# Side-chain swaps in a nanobody against a putative Kurthia lipoprotein

The target was a putative lipoprotein from Kurthia, possibly a single domain of it.

Target sequence: MKKIIAFILFSQLFLLTACENTTIFSGESKDWKNKYVSSDNDQSGDFDLVIMYIGKEPAPAKINYEYSLANKFNRKAENLELKDNKVQFEKVACDDCGITEDSTIPFGIQYNNKSEIIELEPK

Starting nanobody (numbered sequentially, not by an antibody scheme): QVQLQESGGGLVQAGGSLRLSCAASEHLSSFYKLGWFRQAPGKEREFVAAISTDNGWTYYADSVKGRFTISRDNAKRTQYLQMSSLKPEDTAVYYCAARRNGVIFTKPEDYDYWGQGTQVTVSS

The predicted pose of the binder on its target:
Amino acid sequence: MKKIIAFILFSQLFLLTACENTTIFSGESKDWKNKYVSSDNDQSGDFDLVIMYIGKEPAPAKINYEYSLANKFNRKAENLELKDNKVQFEKVACDDCGITEDSTIPFGIQYNNKSEIIELEPK
Amino acid sequence: QVQLQESGGGLVQAGGSLRLSCAASEHLSSFYKLGWFRQAPGKEREFVAAISTDNGWTYYADSVKGRFTISRDNAKRTQYLQMSSLKPEDTAVYYCAARRNGVIFTKPEDYDYWGQGTQVTVSS
């Protein structure tokens, strides 16, 4: 029983150590904190995106956003509702998007008849 | 060969208004972003406004929000910057710009095409 438990724990730890590297791009304004998280160093595979309202006034009911990755890829969405002050996307496919460690991701947000531009910088 | 040509600059009193135009040699829909930048003497070129051509969304520098409006007329291949409530601090050479593919739209190095600039001078 001891050897079986140790084998299972070792296997689980080994799987965790086999996880891919993470690259983080983030930016902040008065009202917003946005984070783009790549789960693959070679820029092939999925990413996570978090758009978080951090303003002092009540959070907007709906937002629009757009951003671009390198010179290839434009993403946008309209009339997104915030949940717990944020919108979160997980495992968004992004094969060959052209993002590198030196990239900056421009992020436009429109809310409450306002617009903001947030540059997501590598961390 | 893409050409952008600004017009409408000049001398205006503080509190006044001015409309800049930027004519393009091709359809505006061939670009992802259209924008305006400005450069005061001894300063770096700074972002003023941009418009996304696919959805018409506009973006403004904090210093001009509520006073300036970017717009376009696709039939005339022309973008506009309507400037109101002008201040002496708005004195600069204004440049129109266009970007064919989007990445960064608030930095000058990310725009592919530029006009030659038009001077705006706001007297106190």
């Amino acid at each position: 029983m001891k050897k079986i438990i140790a084998f299972i724990l070792f296997s689980q730890l080994f799987l965790l150590t086999a996880c891919e590297n993470t690259t983080i791009f983030s930016g902040e304004s008065k009202d917003w904190k946005n984070k783009y998280v790549s789960s693959d160093n070679d820029q092939s595979g999925d990413f996570d995106l978090v758009i978080m309202y951090i303003g002092k006034e009540p959070a907007p009911a709906k937002i629009n956003y757009e951003y671009s990755l390198a010179n290839k890829f434009n993403r946008k969405a309209e009339n997104l509702e915030l949940k717990d002050n944020k919108v979160q996307f997980e495992k968004v496919a992004c094969d060959d998007c052209g993002i590198t460690e030196d990239s900056t991701i421009p992020f436009g947000i429109q809310y409450n008849n306002k617009s903001e531009i947030i540059e997501l910088e590598p961390k | 060969q893409v050409q952008l040509q600004e017009s409408g600059g000049g001398l205006v009193q503080a509190g006044g208004s001015l409309r800049l135009s930027c004519a393009a040699s091709e359809h505006l829909s061939s670009f992802y972003k259209l924008g305006w930048f400005r450069q005061a003497p001894g300063k770096e070129r700074e972002f003023v406004a941009a418009i996304s051509t696919d959805n018409g969304w506009t973006y403004y520098a904090d210093s001009v929000k509520g006073r300036f409006t970017i717009s376009r007329d696709n039939a005339k291949r022309t973008q506009y910057l309507q400037m109101s409530s002008l201040k002496p601090e708005d004195t600069a050479v204004y440049y129109c710009a266009a970007r064919r593919n989007g990445v960064i739209f608030t930095k000058p190095e990310d725009y592919d095409y530029w006009g030659q600039g038009t001077q705006v001078t706001v007297s106190s």

All structures and changes in binding described here were computed, and none was measured.

## Round 1: T106M

T106M probably left the binder holding the target less tightly. In the starting design, this CDR3 threonine rested against the target's I117 and hydrogen-bonded to its E119. Methionine is longer and has no hydroxyl, so it may have fitted that spot poorly, but the variant's pose was too uncertain to confirm this. The starting design remained the reference, meaning the best design so far.

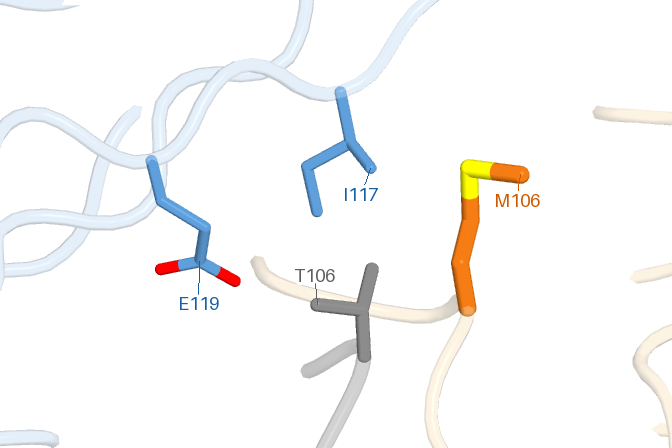
T106M beside the target's I117 and E119, with the old side chain in gray, the new one in orange and target residues in blue. Each close-up shows one of several predicted models, with close polar atoms joined by dashes; the discussion ignores those that don't recur across predictions.

## Round 2: V103G

With V103G applied, contact with the target was predicted to strengthen. The CDR3 valine had leaned on the target's N71, whereas glycine only grazed the target's S68 and N74, so new contacts did not explain the gain. Glycine allows backbone shapes that branched valine resists, and it may have let the loop settle more comfortably on this polar patch. The swap was carried forward.

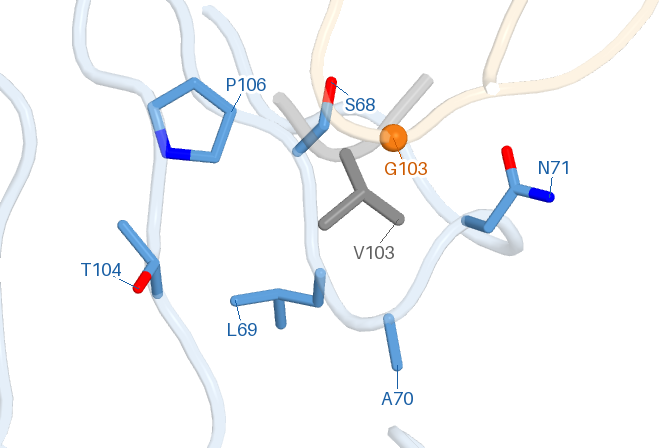
V103G with the target's S68, L69, A70 and N71 among the residues drawn.

## Round 3: W57S

W57S was likely a major setback. This CDR2 tryptophan had spread across the target's N64, E66, E78 and Q110. Although those residues are polar, their side chains contain carbon segments that a flat ring can cover. Serine offers little such surface, which plausibly accounted for the loss, though the variant could not be placed reliably. The reference kept W57.

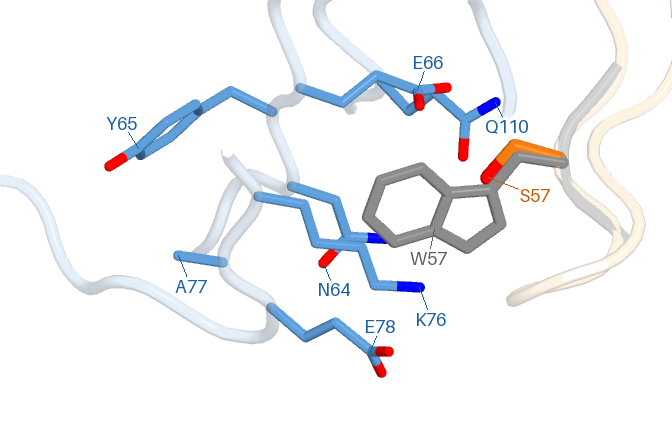
W57S laid onto the earlier design's pose, near the target's N64, E66, E78 and Q110.

## Round 4: Y59W

Y59W probably made the binder grip the target more tightly. The CDR2 tyrosine had hydrogen-bonded to the target's E66 while lying against its G108, S115 and I117. Tryptophan gave up that bond but kept the other contacts and extended them to the target's I109 and Q110. The binder's T58 also lost a backbone hydrogen bond to the target's S115.

Because G108 has no side chain, it leaves room for a ring to lie close to the strand, and the broader coverage seemed to outweigh the lost bonds. The reference now carried Y59W/V103G.

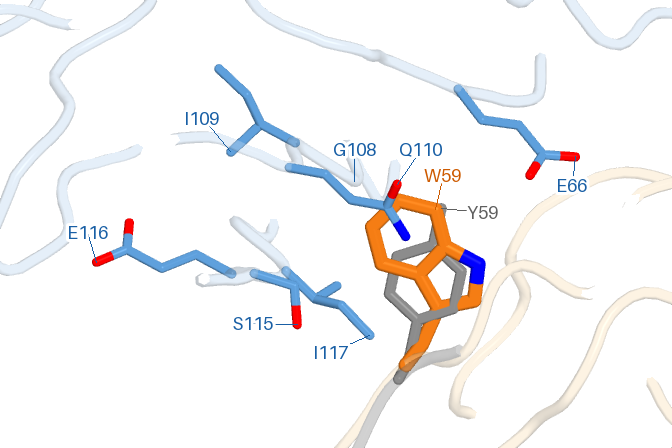
Y59W with the target's E66, G108, I109, Q110, S115 and I117.

## Round 5: D54G

Once D54G was applied, binding was expected to weaken. The CDR2 aspartate had formed a salt bridge with the target's K76, and glycine made no lasting contact in its place. The simplest reading was that the lysine had lost a useful opposite charge. D54 stayed.

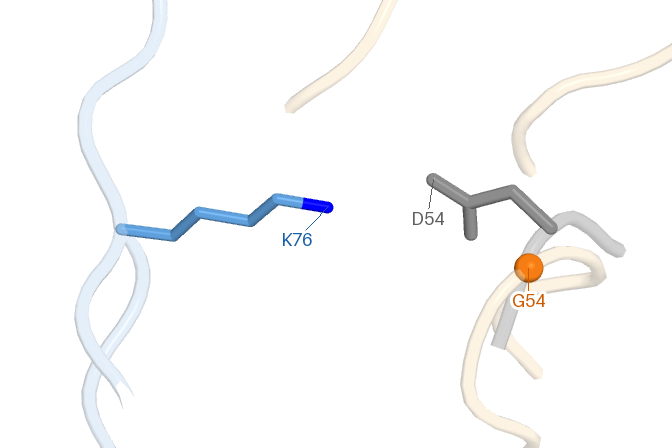
D54G next to the target's K76.

## Round 6: G103E

G103E was likely a large step backward. The CDR3 glycine had only brushed the target's E66, S68 and N74. Glutamate lay against N74 and made a backbone hydrogen bond to S68, which the binder's I104 now touched too, but the binder's T106 lost its bond to the target's E119.

Placing a negative charge near the target's E66 may have been costly. Since glycine had also outranked valine, this position may simply have favored a flexible backbone without a side chain. The reference kept G103.

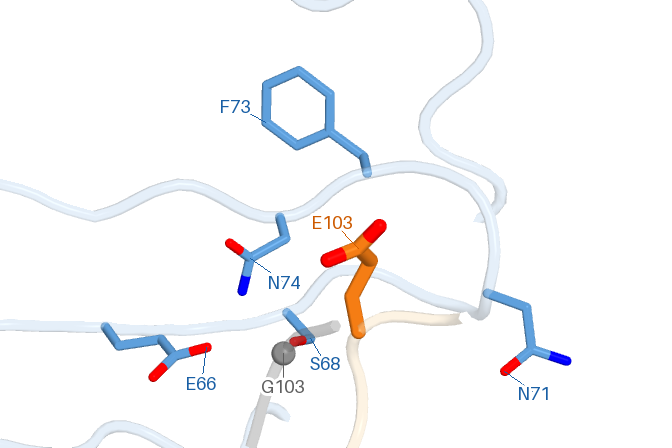
G103E among the target's E66, S68, N71 and N74.

## Round 7: G102W

G102W probably loosened the binder's hold. This CDR3 glycine had scarcely reached the target's N74. Tryptophan covered the target's E66, N74, R75 and K76 and made a backbone hydrogen bond to N74, while the binder's F105 gained contact with the target's N71.

The contacts alone did not explain the result. The ring may have strained the loop or shielded charged groups from water without compensating them. The swap was dropped.

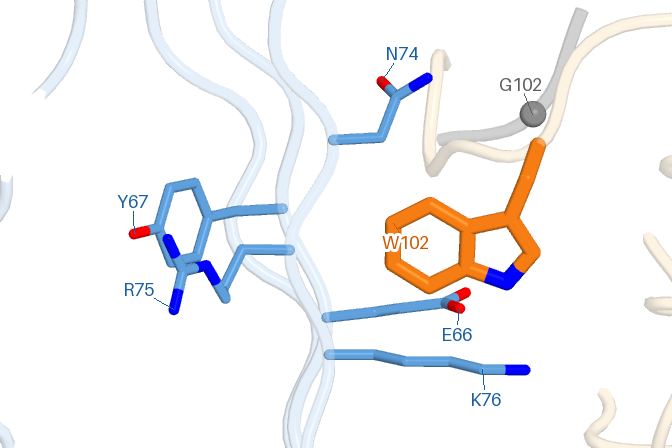
G102W with the target's E66, N74, R75 and K76.

## Round 8: K107E

With K107E in place, the interaction was predicted to weaken. The CDR3 lysine had made only glancing contact with the target's T104. Glutamate had no steady partner, and the neighboring T106 of the binder lost its hydrogen bond to the target's E119. Reversing the charge may have been unfavorable against this acidic target, though no specific repulsion showed up. K107 was retained.

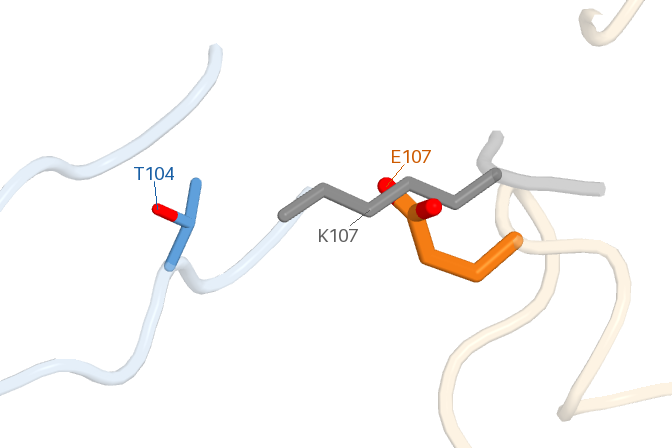
K107E near the target's T104.

## Round 9: W57S

W57S, now tried on a reference containing W59, was again likely a severe setback. The binder's W57 had covered the target's N64, E78 and Q110, whereas serine just skimmed Q110. The binder's N55 picked up a hydrogen bond to the target's E78, but its T58 lost the backbone bond to Q110.

This suggested that the ring both buried surface and helped position the adjacent backbone, and that a second tryptophan nearby could not stand in for it. W57 stayed.

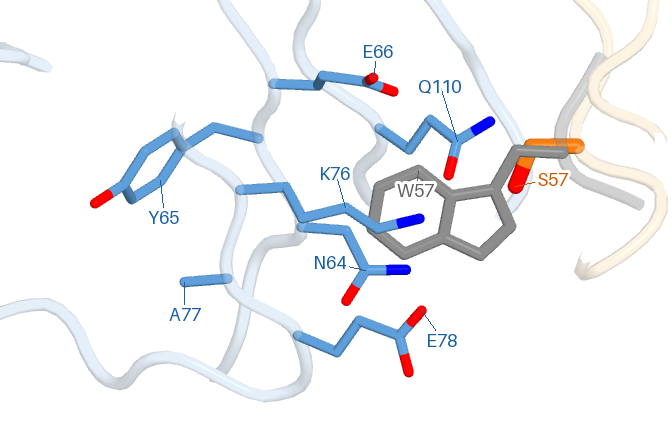
W57S with the target's N64, E66, E78 and Q110.

## Round 10: D54W

D54W probably left the binder attached far less tightly. The CDR2 aspartate's salt bridge to the target's K76 gave way to a tryptophan resting against the same lysine. Rings can pair well with lysine, but here both glycine and tryptophan fell short of aspartate, pointing to the negative charge as the useful feature. Awkward bulk may have added to the penalty this time. The reference was unchanged.

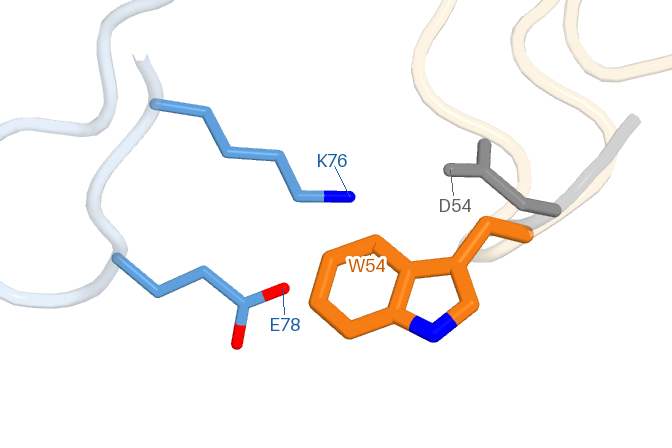
D54W beside the target's K76 and E78.

## Round 11: G102T

When G102T was applied, binding was expected to weaken. Where the CDR3 glycine had hardly met the target's N74, threonine pressed against it and hydrogen-bonded to the backbone of the target's K72. Meanwhile, the bond between the binder's T106 and the target's E119 disappeared.

Both a large aromatic and a small polar residue had now added contacts here yet ranked lower, suggesting that the loop relied on glycine's backbone freedom. G102 was kept.

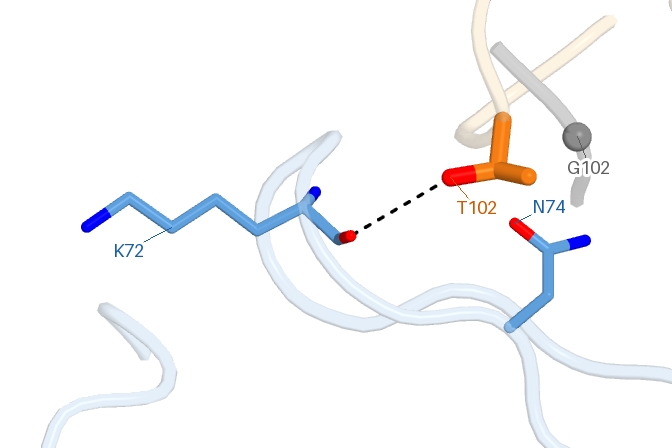
G102T with the target's K72 and N74.

## Round 12: I104F

I104F was likely an improvement. The CDR3 isoleucine had touched the target's E66 and made a backbone hydrogen bond to its S68. Phenylalanine instead nestled against the target's S68, P106, F107 and I117, with a backbone bond to N71.

The surroundings shifted as well. The binder's Y32 gained a hydrogen bond to the target's N74, its R99 gained one to the backbone of N71, and its W57 reached Y65. Contact between the binder's framework F47 and the target's I117 was lost, as was the bond from T106 to E119.

The ring apparently filled a largely hydrophobic patch and may have helped seat the whole loop. The reference became Y59W/V103G/I104F.

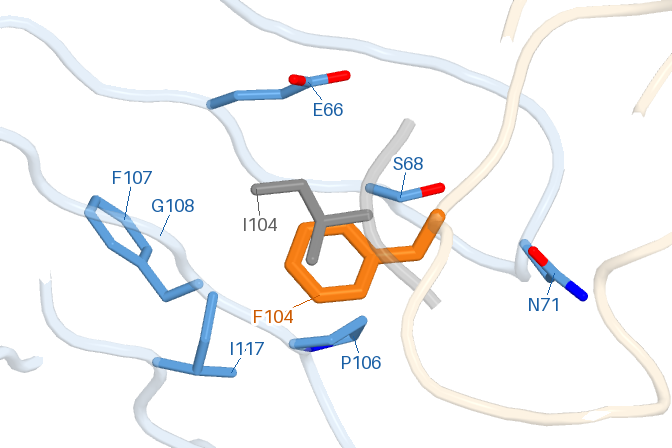
I104F with the target's S68, N71, P106, F107 and I117.

## Round 13: F104L

F104L probably weakened the binder's grip a great deal. Leucine at this CDR3 position still met the target's S68 and P106, but lacked the ring's contacts with F107 and I117 and the backbone bond to N71. The binder's D110 also lost a hydrogen bond to the target's N71. With both leucine and isoleucine trailing phenylalanine, the site seemed to need the reach and flat shape of a ring as well as hydrophobicity. F104 stayed.

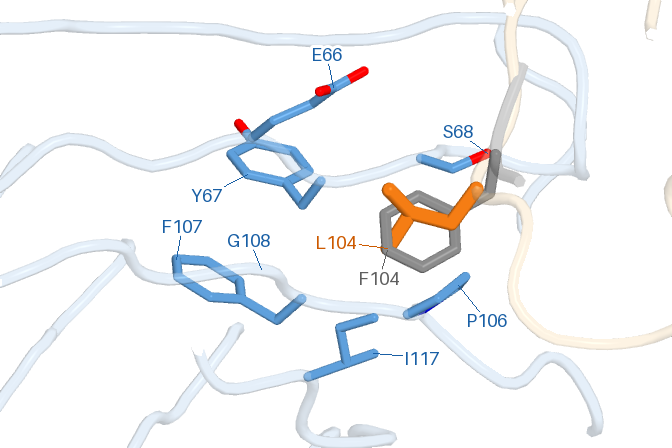
F104L with the target's S68, P106, F107 and I117.

## Round 14: T58L

With T58L applied, binding was predicted to remain about the same. Threonine and leucine at this CDR2 position both hydrogen-bonded to the target's Q110 through the backbone. Such a bond needs no particular side chain, which presumably explained the tolerance. The reference kept T58.

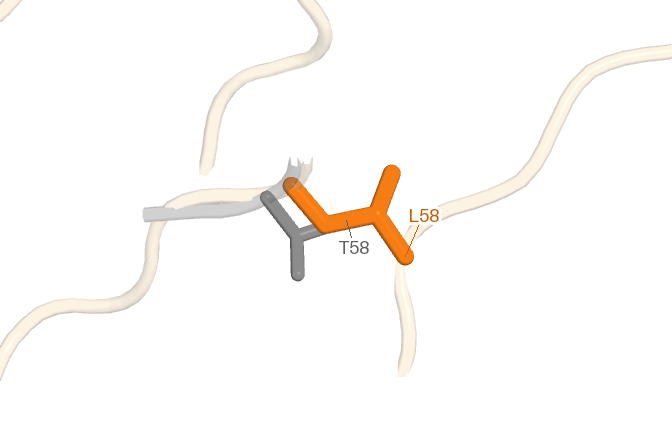
T58L, with no target residue close enough to be drawn.

## Round 15: F104S

F104S was likely a heavy setback. Serine only grazed the target's S68 and P106, losing the CDR3 phenylalanine's contacts with F107 and I117 and its backbone bond to N71. The binder's Y32, W57 and R99 also lost contacts with the target's N74, Y65 and N71, respectively, although its F47 returned to I117.

This largely undid the rearrangement seen in round 12, supporting the idea that the ring helped organize contacts beyond its own. The swap was discarded.

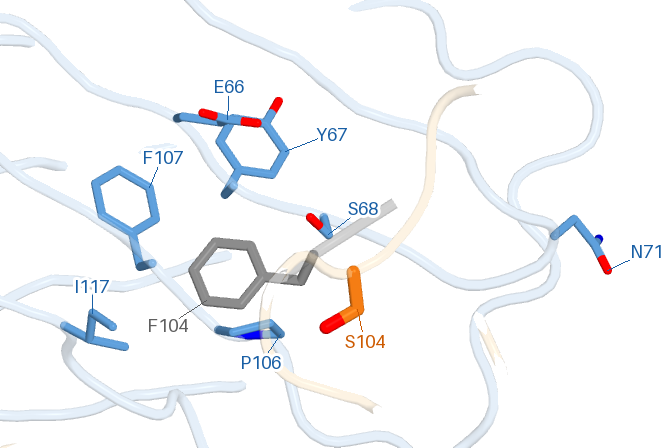
F104S with the target's S68, N71, P106, F107 and I117.

## The final design and what the target favored

The best design overall carried Y59W/V103G/I104F. It was predicted to bind far better than the starting nanobody, with moderate confidence in the modelled interface.

Final sequence: QVQLQESGGGLVQAGGSLRLSCAASEHLSSFYKLGWFRQAPGKEREFVAAISTDNGWTWYADSVKGRFTISRDNAKRTQYLQMSSLKPEDTAVYYCAARRNGGFFTKPEDYDYWGQGTQVTVSS

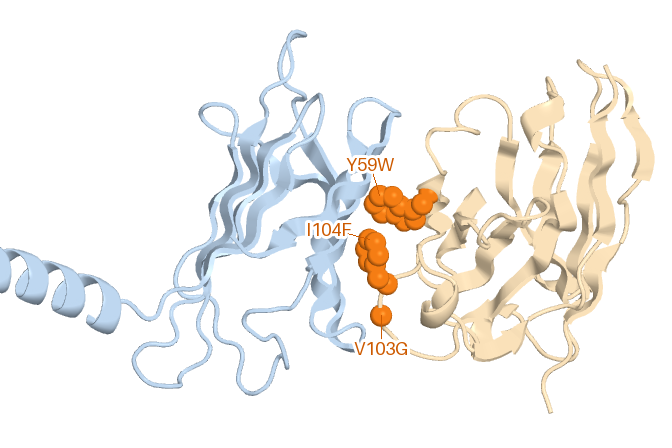
The whole final complex, with the target in pale blue, the binder in pale orange and the side chains that differ from the start as orange spheres.

The predictions favored large aromatic side chains over the target's exposed strands. The binder's W57 covered the area around the target's N64, Y65, E78 and Q110, W59 lay over G108 to Q110, S115 and I117, and F104 filled the patch at S68, P106, F107 and I117. The binder's F105 and T106 also rested on I117.

Among polar contacts, the predictions favored an acidic residue at binder position 54, facing the target's K76. The final model also paired the binder's K33 and Y32 with the target's E66, and its R99 and D110 with N71, although those residues were never swapped. Position 58 worked through its backbone and tolerated leucine.

The swaps to avoid, by these predictions, were shrinking the rings at binder positions 57 and 104, removing the charge at 54, putting methionine at 106, and introducing glutamate at 103 or 107. Glycine was favored at both 102 and 103, where added side chains made more contacts yet gave weaker predicted binding.